# Mutating a nanobody against a polyhydroxyalkanoic acid system protein

The target was a polyhydroxyalkanoic acid system protein from Planctomycetia.

Target sequence: MMIRWGRCLCCLGEDGRMPEFKTEVAHELGRDQAVDRLKEFVDQVQNQFQGQLDAADGAWAGHVLDFSLEASGVSITGQLIVEETRARVAGKLPLMALPMRGMIERQIAQQLQTALG

Starting nanobody, numbered sequentially like the target: QVQLVESGGGLVQAGASLRLSCAASGSTLSEYPNARGWYRQAPGKQRELVAAISVETGKANYADSVKGRFTISRDRAKNMVYLQMNSLKPEDTAVYYCNFLSFHLFLGELSWGQGTQVTVSS

In silico complex, binder last:
């Protein structure tokens, strides 16, 4: 069964060289309510940026979101995993983004805290 | 929208140096954390990353093929990014493009310049 990741790994995202990112935030909602909040958050982000994306794929399987975003040849892929007391994101960035990995992780954490808080 | 203009390309002999410049302007230039970079594309090849730099921190990353020879830098006040290319080789011949990549959450703006030709003769 093919998992919904974007697979165009051209000039910006070489397989063995895509830097990884990861972050997590705590929450007190329990898994099901946190999933509901994050589904709403993901919908809002998608609506806000739909005209700027070449491709956007996301599929929820229970408490896990697999996502792939592509804009102008830049690709970000990963998973958002929602648990009873935390939400975790892990994924891969284009090599161009490596100098900004820490900033991207902090920005993701801040957005997740806002959505779950 | 960010707009980018490259300059500094040309024809040089192997072993020479060139300095590329990339000027950026536009209403979203400093709105979010961003990176600037240089890519190159030789005829018949895919566009490849040469170097990237975080505008805020100055942290840089380089392709293995140019480490030790090329240096990316930025001037935040002038919105300029430079690529100093030393010890040029014929395989460095390509069109060099600068770009701008900003992030908000996972989404961002990606803009490219029109490119500047660098030709290194043996």

All structures and binding effects described here were predicted by computer, and none was measured.

## K59Y, F103H and L105F

Per the model, K59Y, F103H and L105F together probably lowered affinity sharply. In the parent, here the starting nanobody, K59 in CDR2 grazed the target's P99, while in CDR3, F103 lay against target I76 and I104, and L105 against Q111. The mutant could not be placed reliably. A polar histidine may have suited the isoleucines poorly, but its effect could not be separated from the others.

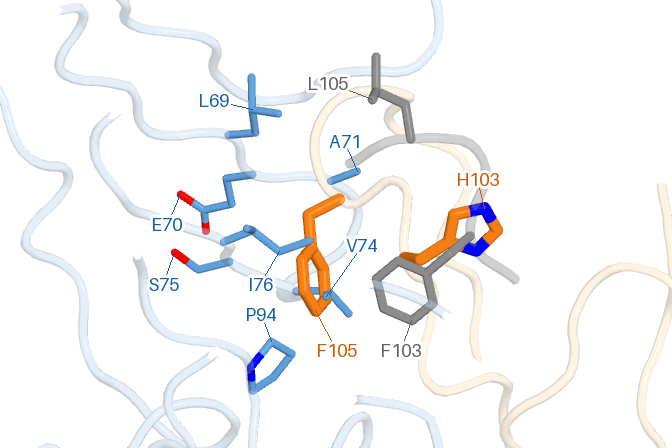
L105F and F103H laid onto the parent's pose near target A71, V74, I76 and P94, with old side chains gray, new ones orange and target residues blue. Throughout, dashed lines are the polar contacts of just the one model drawn; the text follows the consensus of the predictions, so the two can differ.

## H104Y, L105G and L110N

Versus the parent, the CDR3 mutant with H104Y, L105G and L110N was predicted to bind about equally well. Y104 leaned on the target's F49, which histidine had only brushed, while G105 gave up the contact with Q111. N110 stayed against target S72 and V74 and added a hydrogen bond to the S72 backbone. Gains and losses may have cancelled, and the parent was retained.

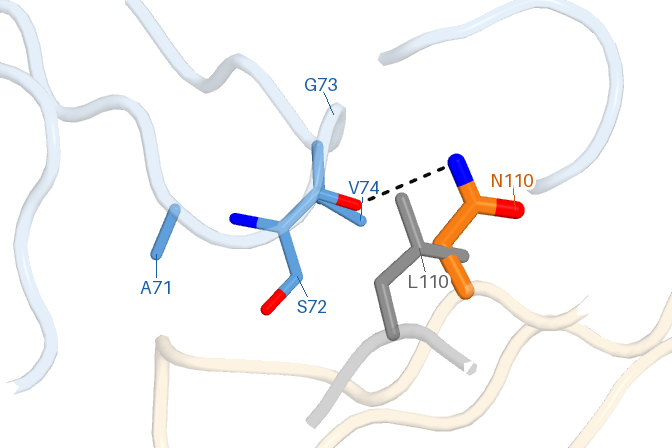
L110N beside target A71, S72, G73 and V74.

## L107G

With L107G in CDR3, computed affinity decreased relative to the parent. The leucine had rested on the target's F49 and L53, and the mutant had no dependable binding position. Glycine both removes a hydrophobic side chain and loosens the backbone, and either could explain the loss. Leucine stayed.

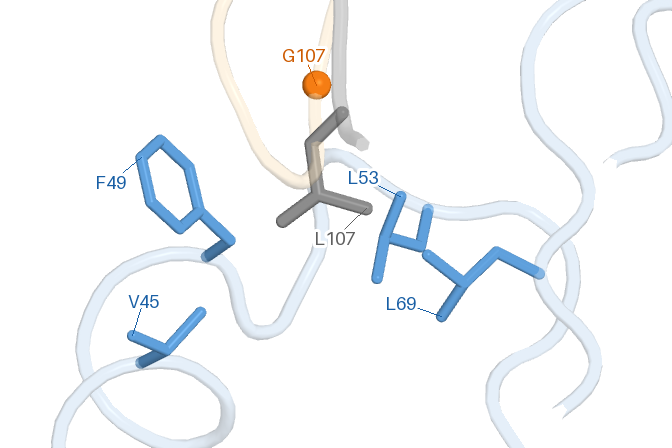
L107G near target V45, F49, L53 and L69.

## A35M and E56I

Against this target, A35M with E56I made for a much worse predicted binder. A35 in CDR1 had sat against the target's M100, whereas E56 in CDR2 had no consistent partner. The model found no convincing arrangement for the mutant. Methionine may have been too large for the alanine's space, although E56I could also have contributed.

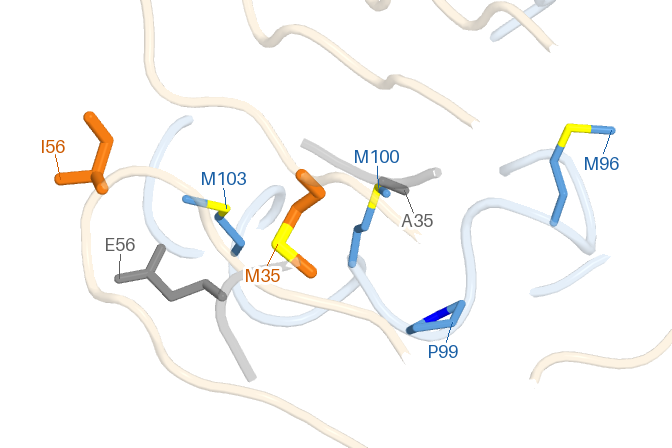
A35M and E56I with target M96, P99, M100 and M103.

## L110N

Against the parent, L110N alone was predicted to leave the nanobody a better binder. Like leucine, asparagine touched the target's V74, but its amide also hydrogen-bonded to the backbone of S72, in the adjoining loop. That bond plausibly outweighed some lost packing, including that of binder F103 with target I76, which L107 now contacted. The result suggested that H104Y and L105G, as a pair, had masked the benefit earlier. This mutant became the parent.

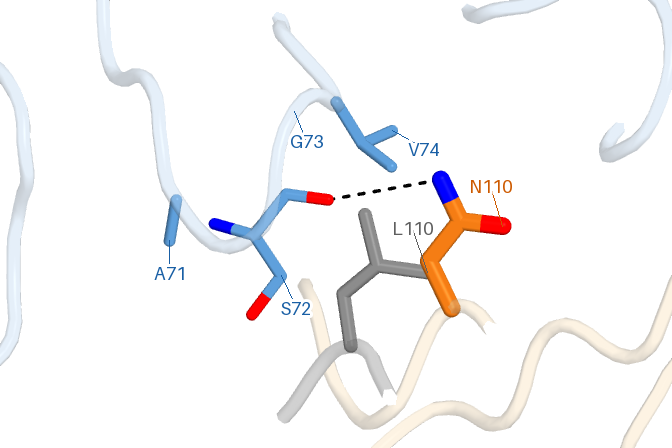
L110N next to the target segment from A71 to V74.

## P33S and S54I

According to the model, P33S and S54I probably weakened binding greatly. P33 in CDR1 had lain against the target's M103, and S54 in CDR2 against P99. No trustworthy complex emerged for the mutant. Losing proline may have relaxed CDR1, or the branched isoleucine may have crowded the target's loop. The parent was kept.

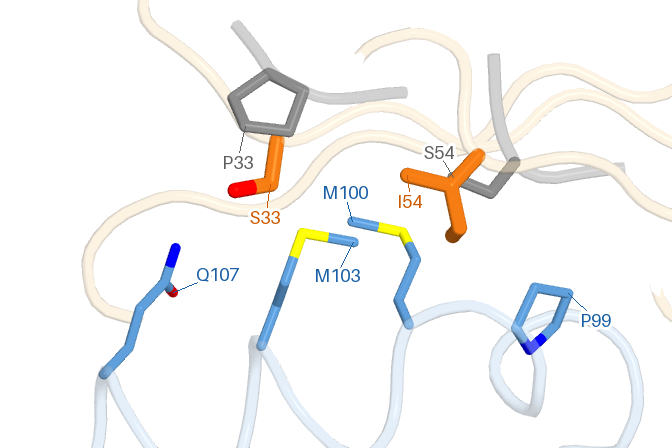
S54I and P33S near target P99, M100, M103 and Q107.

## R36E and N99G

Compared with the parent, the mutant with R36E and N99G was expected to bind far worse. Both positions had bordered the target's M96, R36 loosely from CDR1 and N99 more closely from CDR3. The mutant's position on the target was uncertain. Stripping a side chain from beside M96 may have mattered, but so may the charge reversal.

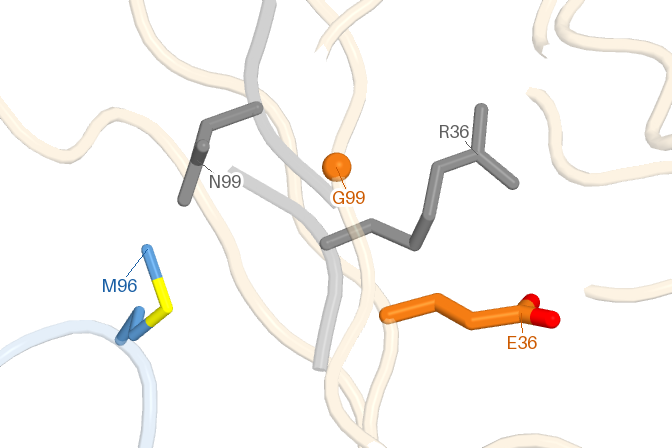
N99G and R36E around target M96.

## N34M and N110Y

For N34M with N110Y, modelled affinity fell far below the parent's. N34 in CDR1 had only skimmed the target's M100, while N110 supplied the hydrogen bond to S72. The model could not settle on a complex. A tyrosine ring would be unlikely to reproduce the short amide's reach to that backbone, though N34M may have shared the blame.

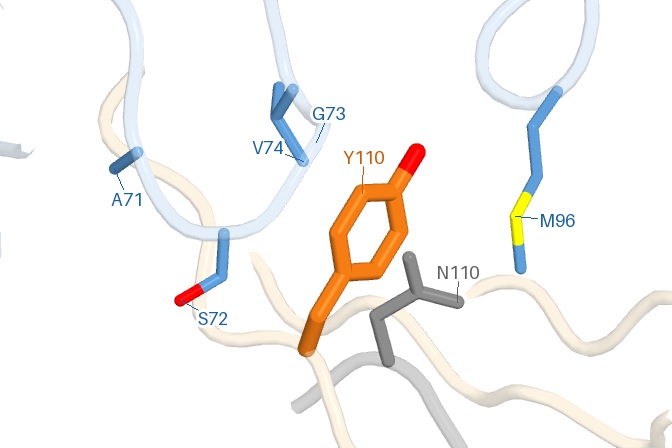
N110Y with target A71, S72, G73, V74 and M96.

## N99E, F106M and N110S

N99E, F106M and N110S, all in CDR3, made for a worse predicted binder. The nanobody shifted, and M106 reached the target's F21, F67 and I76 as well as the phenylalanine's partner, I108. S110 kept the bond to S72 but lost V74, and E99 remained against M96. Placing a charge beside that methionine may have been costly. The wider reach of M106 did not rescue the combination, which was dropped.

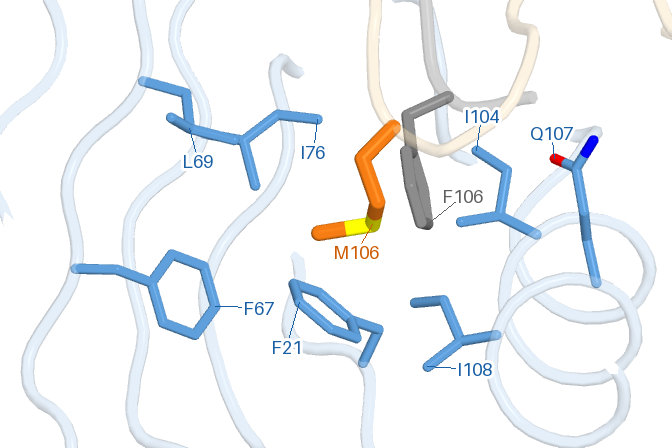
F106M among target F21, F67, L69, I76, I104 and I108.

## E56N and N61L

Relative to the parent, E56N and N61L in CDR2 were predicted to yield a better binder. N56 met the target's M103, where glutamate had made no lasting contact, and L61 exchanged the asparagine's partner, P99, for L95 and L98. The binding position shifted, bringing binder P33 onto target M100 and I104. A neutral amide and a leucine both plausibly suited this nonpolar surface. Both were carried forward.

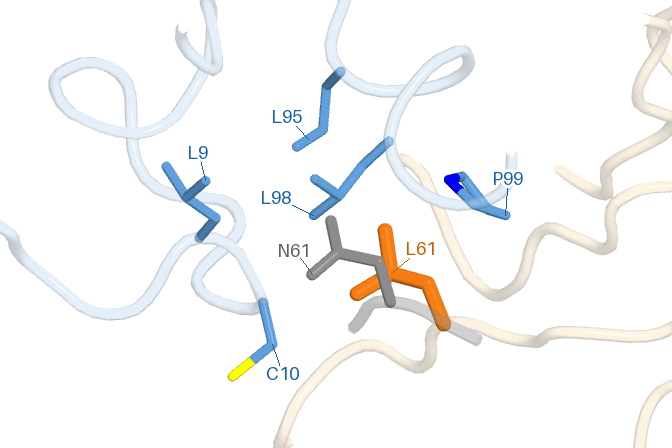
N61L near target L9, C10, L95, L98 and P99.

## H104R, L105G and G108I

In the model, H104R, L105G and G108I together probably raised affinity. I108 lay against the target's V74 and hydrogen-bonded through its backbone to S72, where glycine had made only glancing contact. G105 lost the leucine's packing but kept a backbone bond to target Q107, which R104 merely grazed.

The nanobody shifted again, and its F106 settled against the target's helical F41, V45 and F49. The gain may have come from this rearrangement of CDR3 as much as from any one side chain. All three mutations entered the parent.

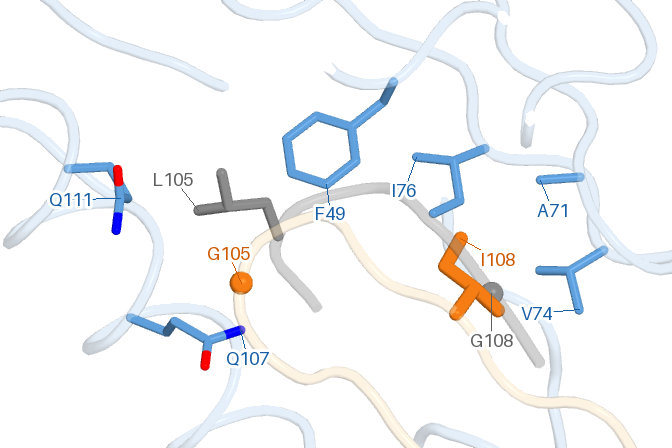
L105G and G108I with target F49, A71, V74, I76, Q107 and Q111.

## E31N

Versus the parent, E31N in CDR1 was predicted to bind about as well. Glutamate and asparagine alike made only marginal contact with the target's M103, so charge seemed to matter little at this edge of the interface. E31 was retained.

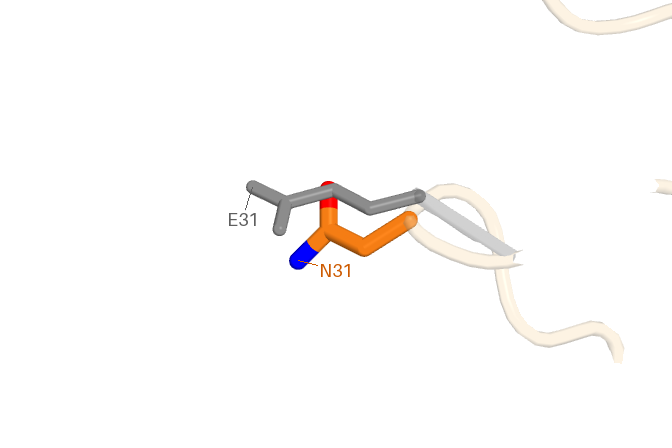
E31N, with no target residue close enough to be drawn.

## L61N

With the reversion L61N, computed affinity roughly matched the parent's. Asparagine kept contact with the target's L98 but lost L95. Leucine was therefore dispensable in this setting, which hinted that E56N had contributed more to their joint gain, although CDR3 had changed in the meantime. The parent kept L61.

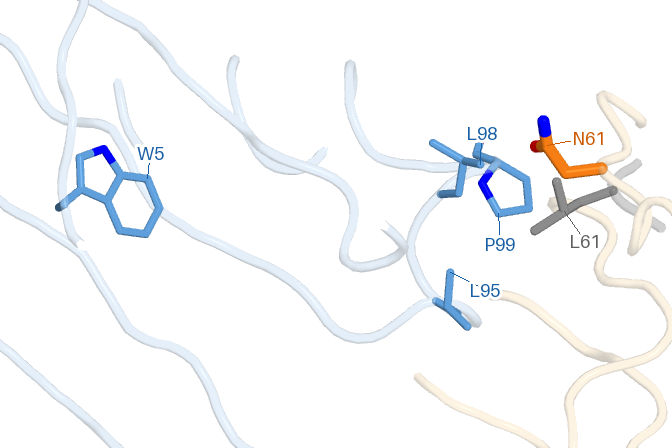
L61N near target W5, L95, L98 and P99.

## R36N, G37L and L61I

Against the target, R36N, G37L and L61I made for a poorer binder in the prediction. In CDR1, N36 lost its slight contact with the target's M96 while L37 pressed against it. I61 added target P99 to L95 and L98. However, binder N99 lost M96 and N110 lost V74, so the bulk at position 37 may have displaced better interactions. None of the three was kept.

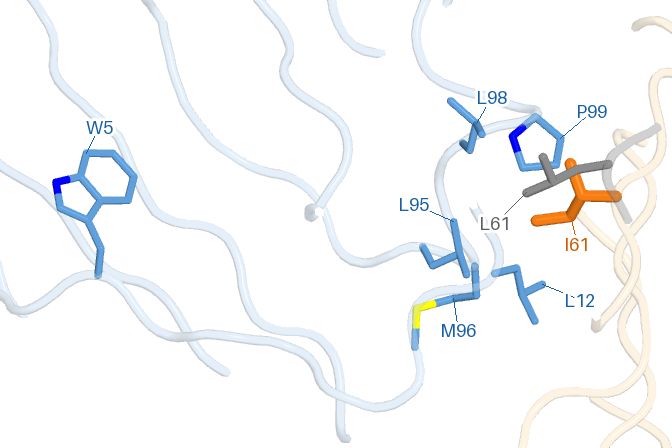
L61I with target W5, L12, L95, M96, L98 and P99.

## P33L, R104M and G105R

Against the parent, P33L, R104M and G105R were predicted to leave a far poorer binder. L33 kept the target's M103, I104 and Q107 but lost M100. M104 found no stable partner, and R105 lacked the glycine's backbone bond to Q107. Binder F106 also left target F41, and L107 left F49. Proline and glycine may have been holding their loops in shapes that fitted the target.

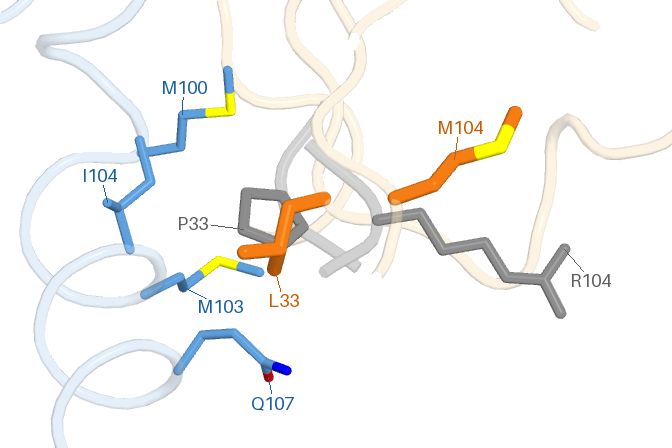
P33L and R104M near target M100, M103, I104 and Q107.

## R36M and F103I

Per the model, R36M with F103I probably left affinity about unchanged. M36 brushed the target's M96 much as arginine had. I103 kept M100 and lost I76 and I104, but gained a backbone hydrogen bond to target Q107, which may have compensated. An aromatic ring thus seemed unnecessary at binder position 103. The parent remained in place.

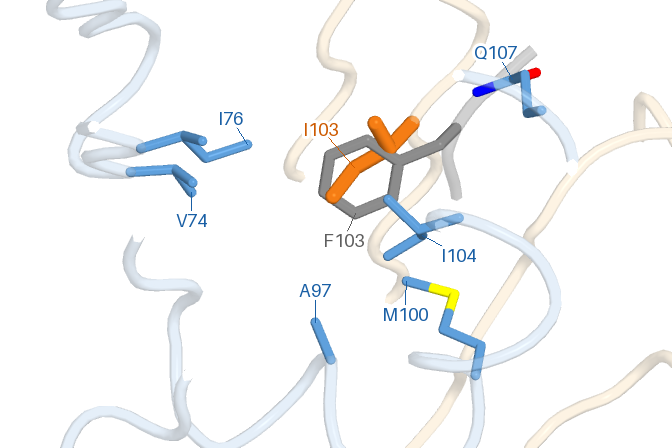
F103I among target V74, I76, A97, M100, I104 and Q107.

## P33G, G37S and L61R

Compared with the parent, the mutant with P33G, G37S and L61R was expected to bind much worse, and it could not be positioned with confidence. P33 had fitted against the target's M100, M103, I104 and Q107, G37 had lain just beside M96, and L61 had covered L95 and L98. Replacing a rigid ring with glycine, or putting a charge against leucines, could each have been damaging.

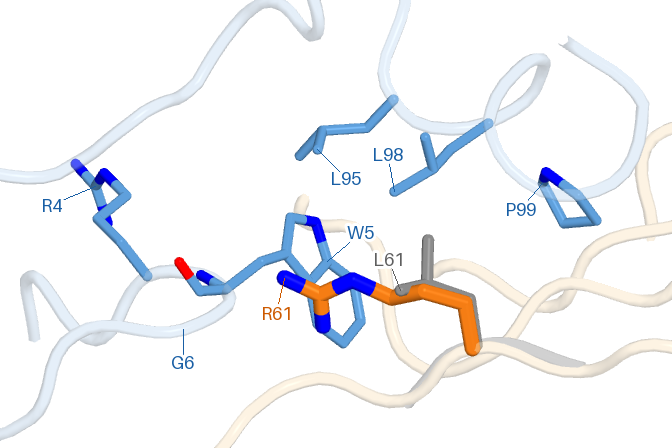
L61R laid onto the parent's pose near target R4, W5, L95, L98 and P99.

## N56T

With N56T in CDR2, predicted affinity stayed about level with the parent's. Threonine met the target's M103 just as asparagine had, suggesting that a small, neutral side chain sufficed there. N56 was retained.

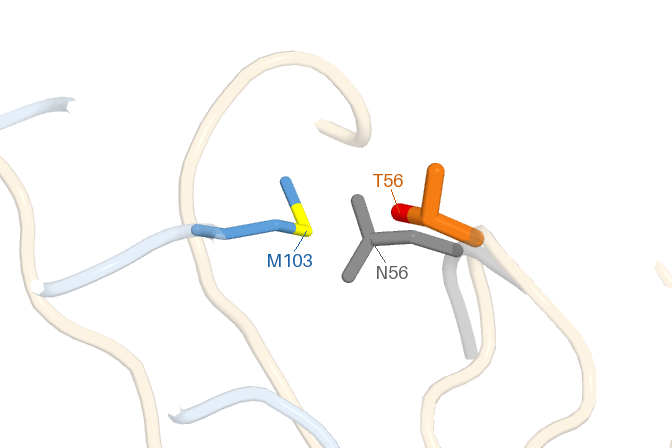
N56T beside target M103.

## What the predictions favored

The best design carried E56N, N61L, H104R, L105G, G108I and L110N. It was predicted to bind far better than the starting nanobody, although its modelled interface was only moderately certain.

Final sequence: QVQLVESGGGLVQAGASLRLSCAASGSTLSEYPNARGWYRQAPGKQRELVAAISVNTGKALYADSVKGRFTISRDRAKNMVYLQMNSLKPEDTAVYYCNFLSFRGFLIENSWGQGTQVTVSS

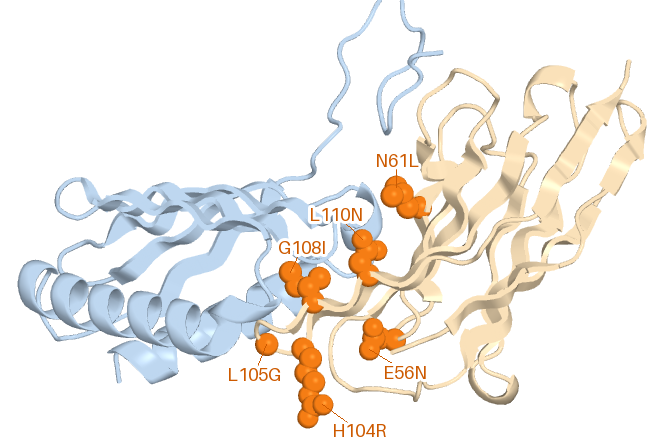
The final complex, with the target pale blue, the nanobody pale orange and side chains that differ from the start as orange spheres.

The predictions favored a largely hydrophobic interface supported by hydrogen bonds involving the backbone. The target's stretch from L95 to I104 was covered by binder P33, A35, L49, A52, S54, N56, K59, L61, N99, L101 and F103. Position 56 accepted neutral asparagine or threonine, position 61 leucine or asparagine, and position 103 phenylalanine or, alongside R36M, isoleucine.

In CDR3, the model favored hydrophobic F106 and L107 against the target helix bearing F41, V45 and F49, with G105 bonding to Q107. At target S72 and V74 it favored I108 and N110, pairing nonpolar contact with hydrogen bonds. Asparagine at 110 was the only improvement traced to a single mutation.

The predictions argued against trimming L107 to glycine. Less certainly, because these mutations came in combinations, they disfavored replacing P33, enlarging A35, G37, S54 or G105, putting a bulky ring at 110, and introducing charge at 61 or 99, beside the target's leucines and M96.